Client: An isoleucine on a helix sits at the heart of this site. The target is a pyridoxamine 5'-phosphate oxidase-related FMN-binding protein from Glycomycetaceae, and the binder is a nanobody, numbered sequentially rather than by an antibody scheme.

Target: MTFTPTPRTTSLRVPEKLRYDAEEAYAILDEAYICHIGYAADGVPRVLPTAYARIGDTLYFHGSTGSRAFLNGRDNGVDVCVTVTIHDGIIFSRSWFHHSANYRCVMAHGRAYLVTDEIEKWDALAAIVDHLAPGRSEQSRPPTQKELAQTGVLALRLNEVSVKTRSGGPGEDPDDIGLPYWGGEVPLRTVALEPIPDDDTTVPVPAHLTRE

Starting nanobody: QVQLVESGGGLVQAGGSLRLSCAVSGRTSSINLVGWFRQAPGKEREFVAGIFTRGDFTYVADSAKGRFTISRDNAKNSVYLQMDSLKPEDTALYYCAARRRLTSPSPTSADAFAYWGQGTQVTVSS

How do they meet?

Consultant: The structures are computed, so every binding effect here is a prediction, not a measurement. That isoleucine, target Ile119, is surrounded by the binder's framework Phe47, CDR2 Phe52, Phe57 and Tyr59, and CDR3 Pro107 and Thr108. Nearby, CDR3 arginines pair with target aspartates.

Client: Rank Thr58→Ile, Arg99→Tyr and Pro107→Ser, together, against this parent sequence. Which binds more strongly?

Consultant: The parent sequence, by a wide predicted margin. In it, binder Arg99 forms a salt bridge with target Asp123, Pro107 rests on target Ile119 and Glu120, and Thr58 grazes target Gln145. The variant has no reliable pose. Losing the charge pair may hurt, but that mutation isn't isolated.

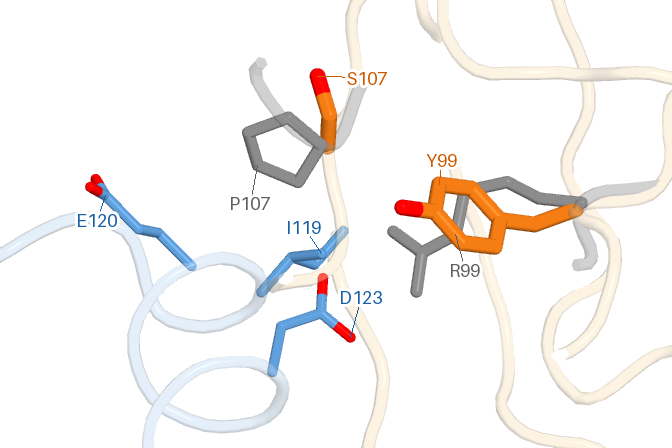
Pro107→Ser and Arg99→Tyr overlaid on the parent pose near target Ile119, Glu120 and Asp123, with old side chains gray, new ones orange and target residues blue. Throughout, dashed lines are the polar contacts of just the one model drawn; the text goes by what most predictions agree on, which may be fewer bonds.

Client: With Arg54→Glu, Asp56→Tyr and Pro105→Gly, is binding tightened or loosened?

Consultant: Greatly loosened, the predictions suggest. In CDR2, Arg54 hydrogen-bonds to the target backbone at Ser137 and Ser140, and Asp56 does so at Gln145, while CDR3 Pro105 lies against target Thr58. The variant can't be placed confidently; charge reversal and added bulk plausibly disrupt those bonds.

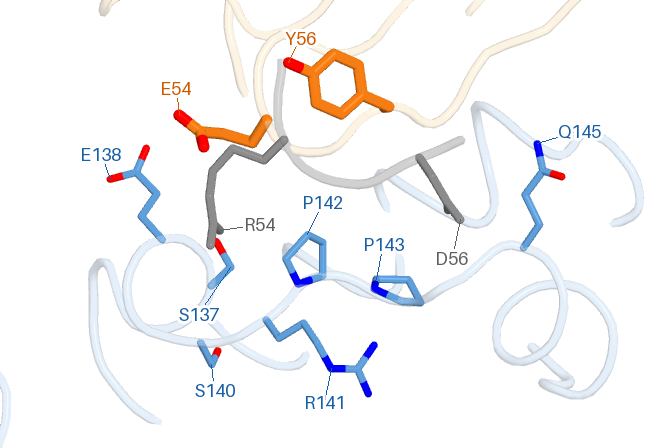
Arg54→Glu and Asp56→Tyr beside target Ser137, Ser140 and Gln145.

Client: Tell me what Phe52→Ile, Phe57→Ile and Thr108→Asn do to affinity.

Consultant: They lower predicted affinity. All three original residues touch target Ile119, and both rings also meet target Trp122. Isoleucine is hydrophobic but may not replace a broad, flat ring, though there is no dependable pose to confirm it.

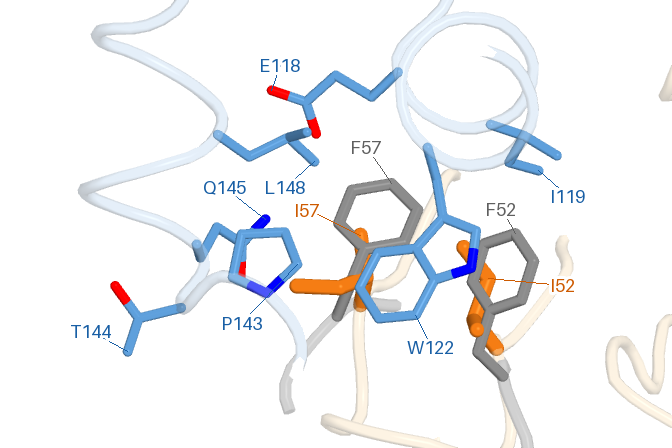
Phe57→Ile and Phe52→Ile with target Ile119, Trp122 and Leu148.

Client: How do Arg101→Lys and Ser106→Tyr rank against the parent sequence?

Consultant: The variant appears stronger in the predictions and becomes the parent sequence. These CDR3 contacts don't explain why: Lys101 only brushes target Asp130, where arginine makes a salt bridge, and Tyr106 just reaches target Arg157, where serine has no lasting contact.

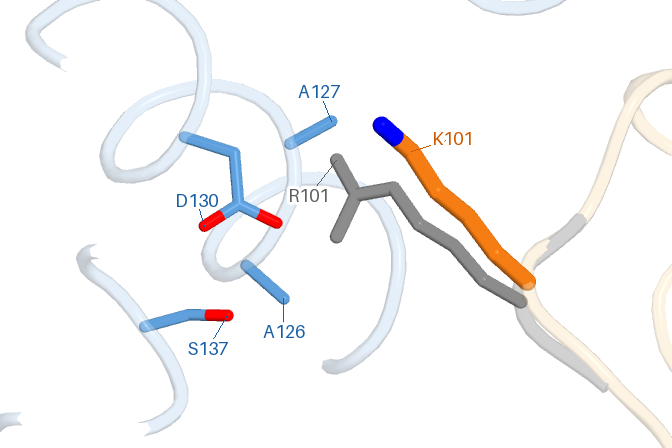
Arg101→Lys near target Ala126, Ala127 and Asp130.

Client: Do Leu33→Gly and Gly55→Lys tighten or loosen binding?

Consultant: They are predicted to loosen it sharply. CDR1 Leu33 skims target Ile119, and CDR2 Gly55 skims target Pro142. No convincing pose emerges; glycine might leave a hollow, or lysine might crowd the target loop.

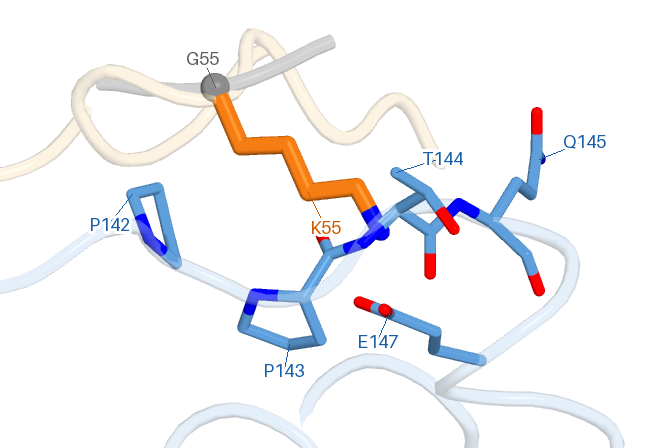
Gly55→Lys overlaid on the parent pose beside target Pro142 through Gln145.

Client: What do Leu33→Phe, Thr58→Ser and Arg100→Gly do to affinity?

Consultant: They raise computed affinity, and all are kept. Phe33 settles against target Ile119, which leucine hardly reaches, so the larger ring may fill out the hydrophobic cluster. Credit is uncertain, though: binder Tyr106 also gains a hydrogen bond to target Arg157, binder position 58 loses its backbone hydrogen bond to target Gln145, and position 100 has no stable contact either way.

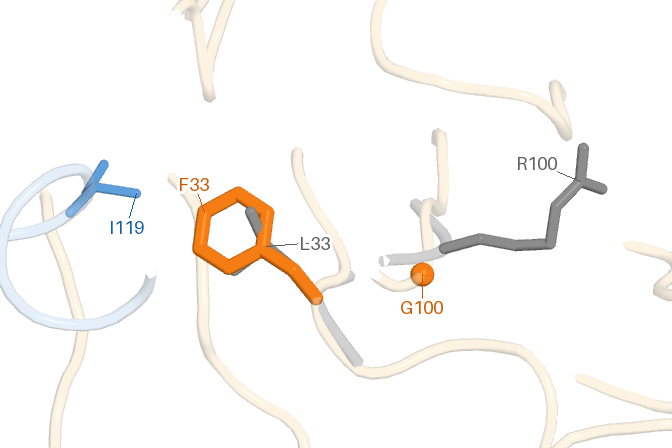
Leu33→Phe and Arg100→Gly, shown with target Ile119.

Client: Which binds more strongly, Phe52→Leu with Asp56→Gly or the parent sequence?

Consultant: The parent sequence is predicted to be far stronger. Its Phe52 nestles against target Ile119, Trp122 and Asp123, and its Asp56 hydrogen-bonds with target Gln145. Losing either the ring or the polar anchor could be responsible, as the variant's placement is unresolved.

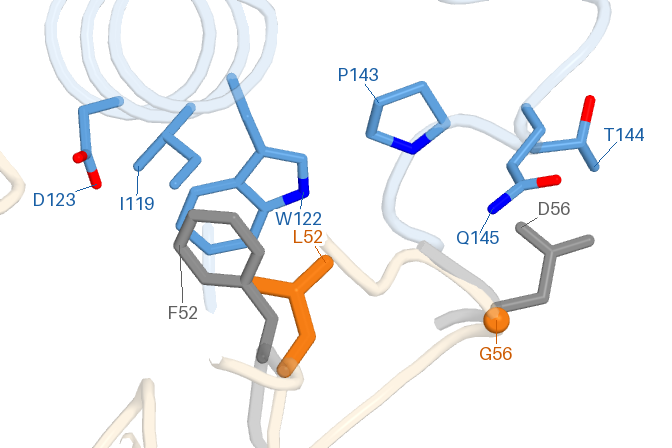
Phe52→Leu and Asp56→Gly near target Ile119, Trp122 and Gln145.

Client: With Ala110→Val and Ala112→Val, is binding tighter or looser?

Consultant: Tighter, as modelled, and both carry forward. Neither CDR3 position holds a target contact before or after. Elsewhere, binder Leu102 gains packing against target Ile55, while Tyr106 loses its bond to target Arg157. The valines may act indirectly by shaping the loop.

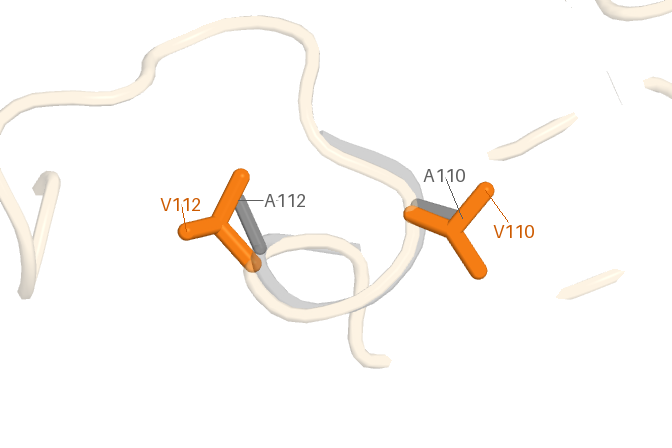
Ala110→Val and Ala112→Val, with no target residue close enough to draw.

Client: What happens to affinity with Phe52→Tyr and Tyr106→Glu?

Consultant: It is predicted to fall steeply. Tyr52 gains hydrogen bonds to target Asp123 and the Ile119 backbone, but stops packing against Ile119. Burying a hydroxyl may cost more than those bonds repay. Binder position 106 makes no steady contact either way, although glutamate's charge may suit this acidic site poorly.

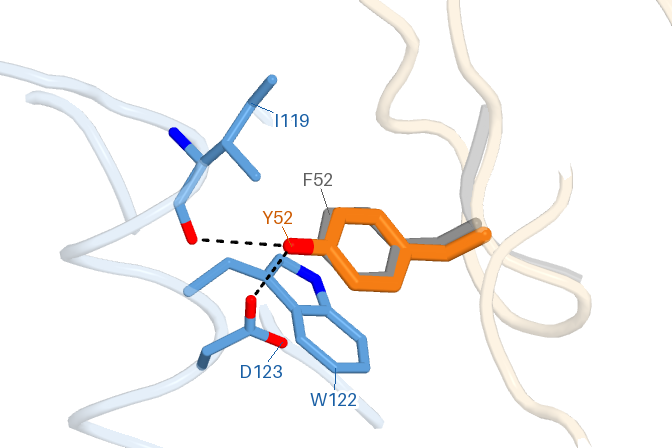
Phe52→Tyr among target Ile119, Trp122 and Asp123.

Client: Rank Phe52→Tyr with Ser58→Thr against the parent sequence.

Consultant: The parent sequence is expected to bind more strongly. Tyr52 makes the same trade, while binder position 58 grazes target Gln145 with either side chain. Suspicion falls on the shared tyrosine, though neither design isolates it.

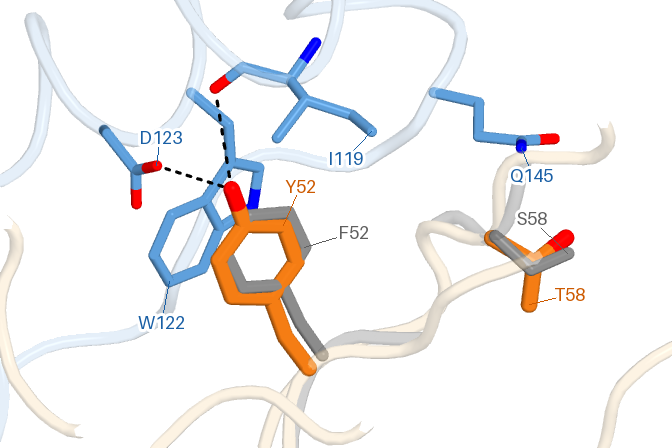
Phe52→Tyr and Ser58→Thr with target Ile119, Asp123 and Gln145.

Client: Is binding tightened or loosened by Phe33→Tyr and Arg99→Leu?

Consultant: Loosened a great deal, by the look of the predictions. Leucine cannot keep Arg99's salt bridge to target Asp123, and tyrosine adds a polar group to the ring touching target Ile119. Without a trustworthy pose, either could be the cause.

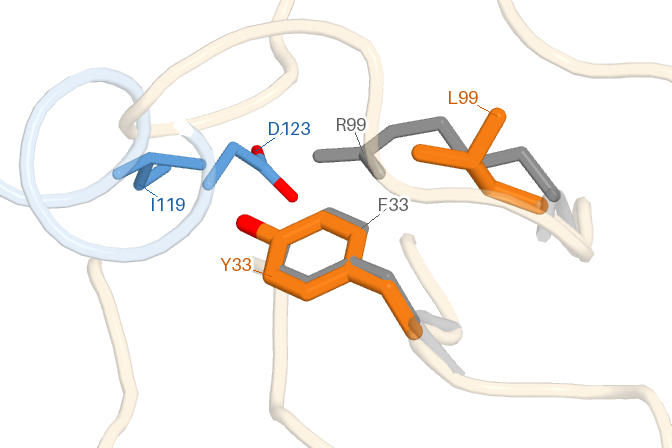
Arg99→Leu and Phe33→Tyr overlaid on the parent pose by target Ile119 and Asp123.

Client: Tell me what Pro107→Arg and Thr108→Arg do to affinity.

Consultant: They lower predicted affinity greatly. Arg107 retains proline's contacts with target Ile119 and Glu120 and adds a salt bridge to Glu120, while Arg108 loses threonine's faint touch on Ile119. That hardly explains the drop; perhaps proline's rigidity supports CDR3.

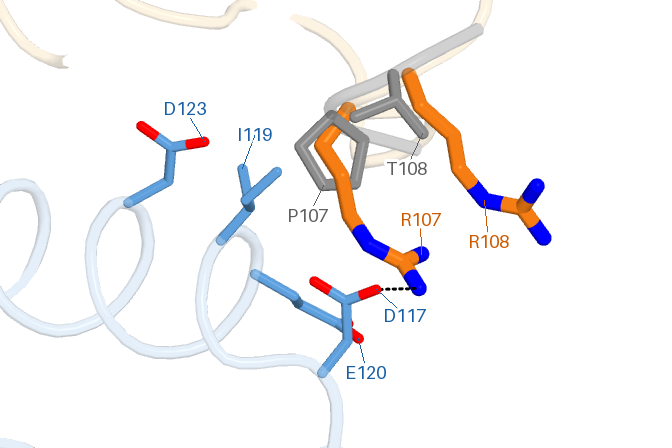
Pro107→Arg and Thr108→Arg near target Asp117, Ile119 and Glu120.

Client: How does a design with Phe33→Tyr, Tyr59→Met and Pro105→Asn rank?

Consultant: The parent sequence binds much more strongly in the predictions. Its Phe33 and Tyr59 press on target Ile119, and its Pro105 on target Thr58, in a strand. The variant finds no clear pose, so disturbed packing at these spots is only an inference.

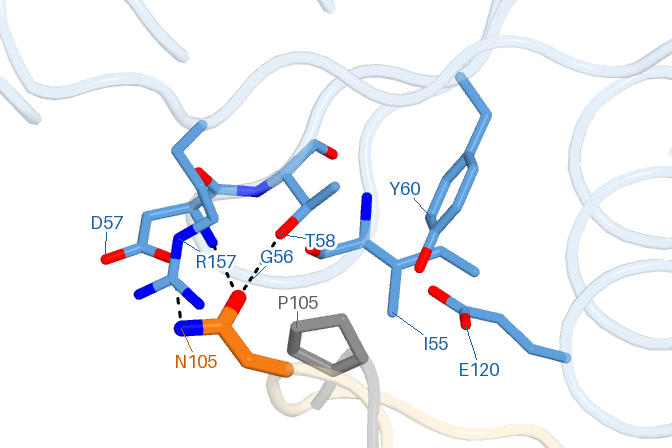
Pro105→Asn beside target Ile55, Thr58 and Tyr60.

Client: With Asn32→Ile, Ser58→Thr and Leu102→Trp, is binding tightened or loosened?

Consultant: Tightened, as computed, giving a new parent sequence. CDR3 Trp102 keeps leucine's contacts with target Ile55 and Asp123 and extends along the helix to Ala126, Ala127 and Asp130. Those small alanines plausibly leave room for a broad ring, though the mutation isn't isolated. Binder positions 32 and 58 remain marginal contacts, Thr108 regains packing against target Ile119, and Phe52 loses it against target Asp123.

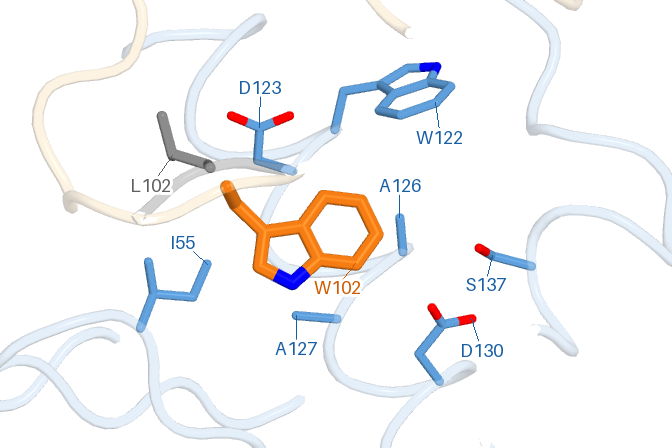
Leu102→Trp with target Ile55, Asp123, Ala126, Ala127 and Asp130.

Client: What do Phe33→Met, Phe52→Val and Pro105→Leu do to affinity?

Consultant: They lower modelled affinity drastically. They remove rings that lie against target Ile119, and the proline beside target Thr58. Poorer shape matching is a reasonable guess, but the variant's pose is too uncertain to show new contacts.

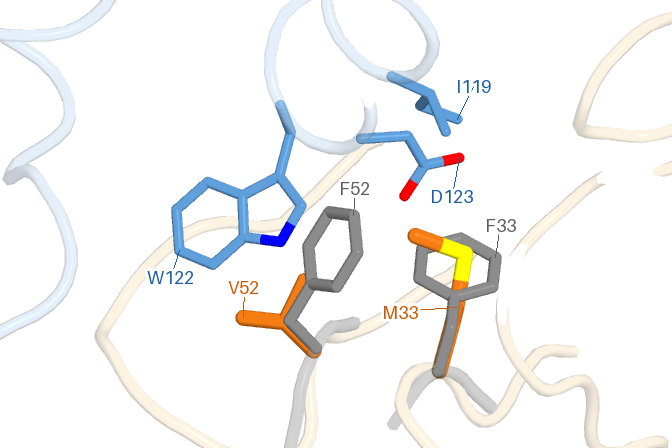
Phe52→Val and Phe33→Met near target Ile119, Trp122 and Asp123.

Client: Which design comes out best overall?

Consultant: The one carrying Asn32→Ile, Leu33→Phe, Arg100→Gly, Arg101→Lys, Leu102→Trp, Ser106→Tyr, Ala110→Val and Ala112→Val, with position 58 back at threonine. It is predicted to bind far better than the start, through a confidently modelled interface.

Final nanobody: QVQLVESGGGLVQAGGSLRLSCAVSGRTSSIIFVGWFRQAPGKEREFVAGIFTRGDFTYVADSAKGRFTISRDNAKNSVYLQMDSLKPEDTALYYCAARGKWTSPYPTSVDVFAYWGQGTQVTVSS

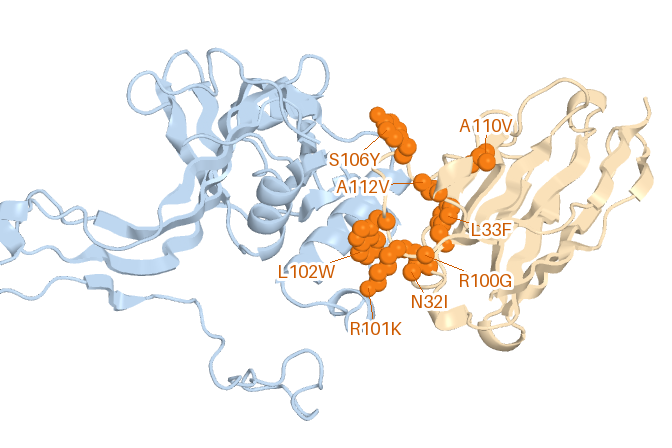
The whole final complex, with the target pale blue, the binder pale orange and side chains that differ from the start as orange spheres.

Client: So what does this target want from a binder?

Consultant: The predictions favor an aromatic enclosure for target Ile119, built from binder Phe33, Phe47, Phe52, Phe57 and Tyr59 and edged by Pro107 and Thr108. They favor a broad Trp102 along the helix and Pro105 against the strand. Positive side chains suit the acidic patch: in the final design, Arg99 pairs with target Asp123, and Lys101 with target Asp130 and Glu138. Binder Arg54 and Asp56 supply hydrogen bonds to the target backbone.

Because the mutations come in groups, single-position lessons are tentative. Still, the predictions disfavor designs that replace binder Phe52, even with tyrosine, put tyrosine at 33, remove the charge at 99, disturb the anchors at 54 and 56, or swap out the prolines at 105 and 107. An extra hydrogen bond or salt bridge doesn't guarantee better predicted binding.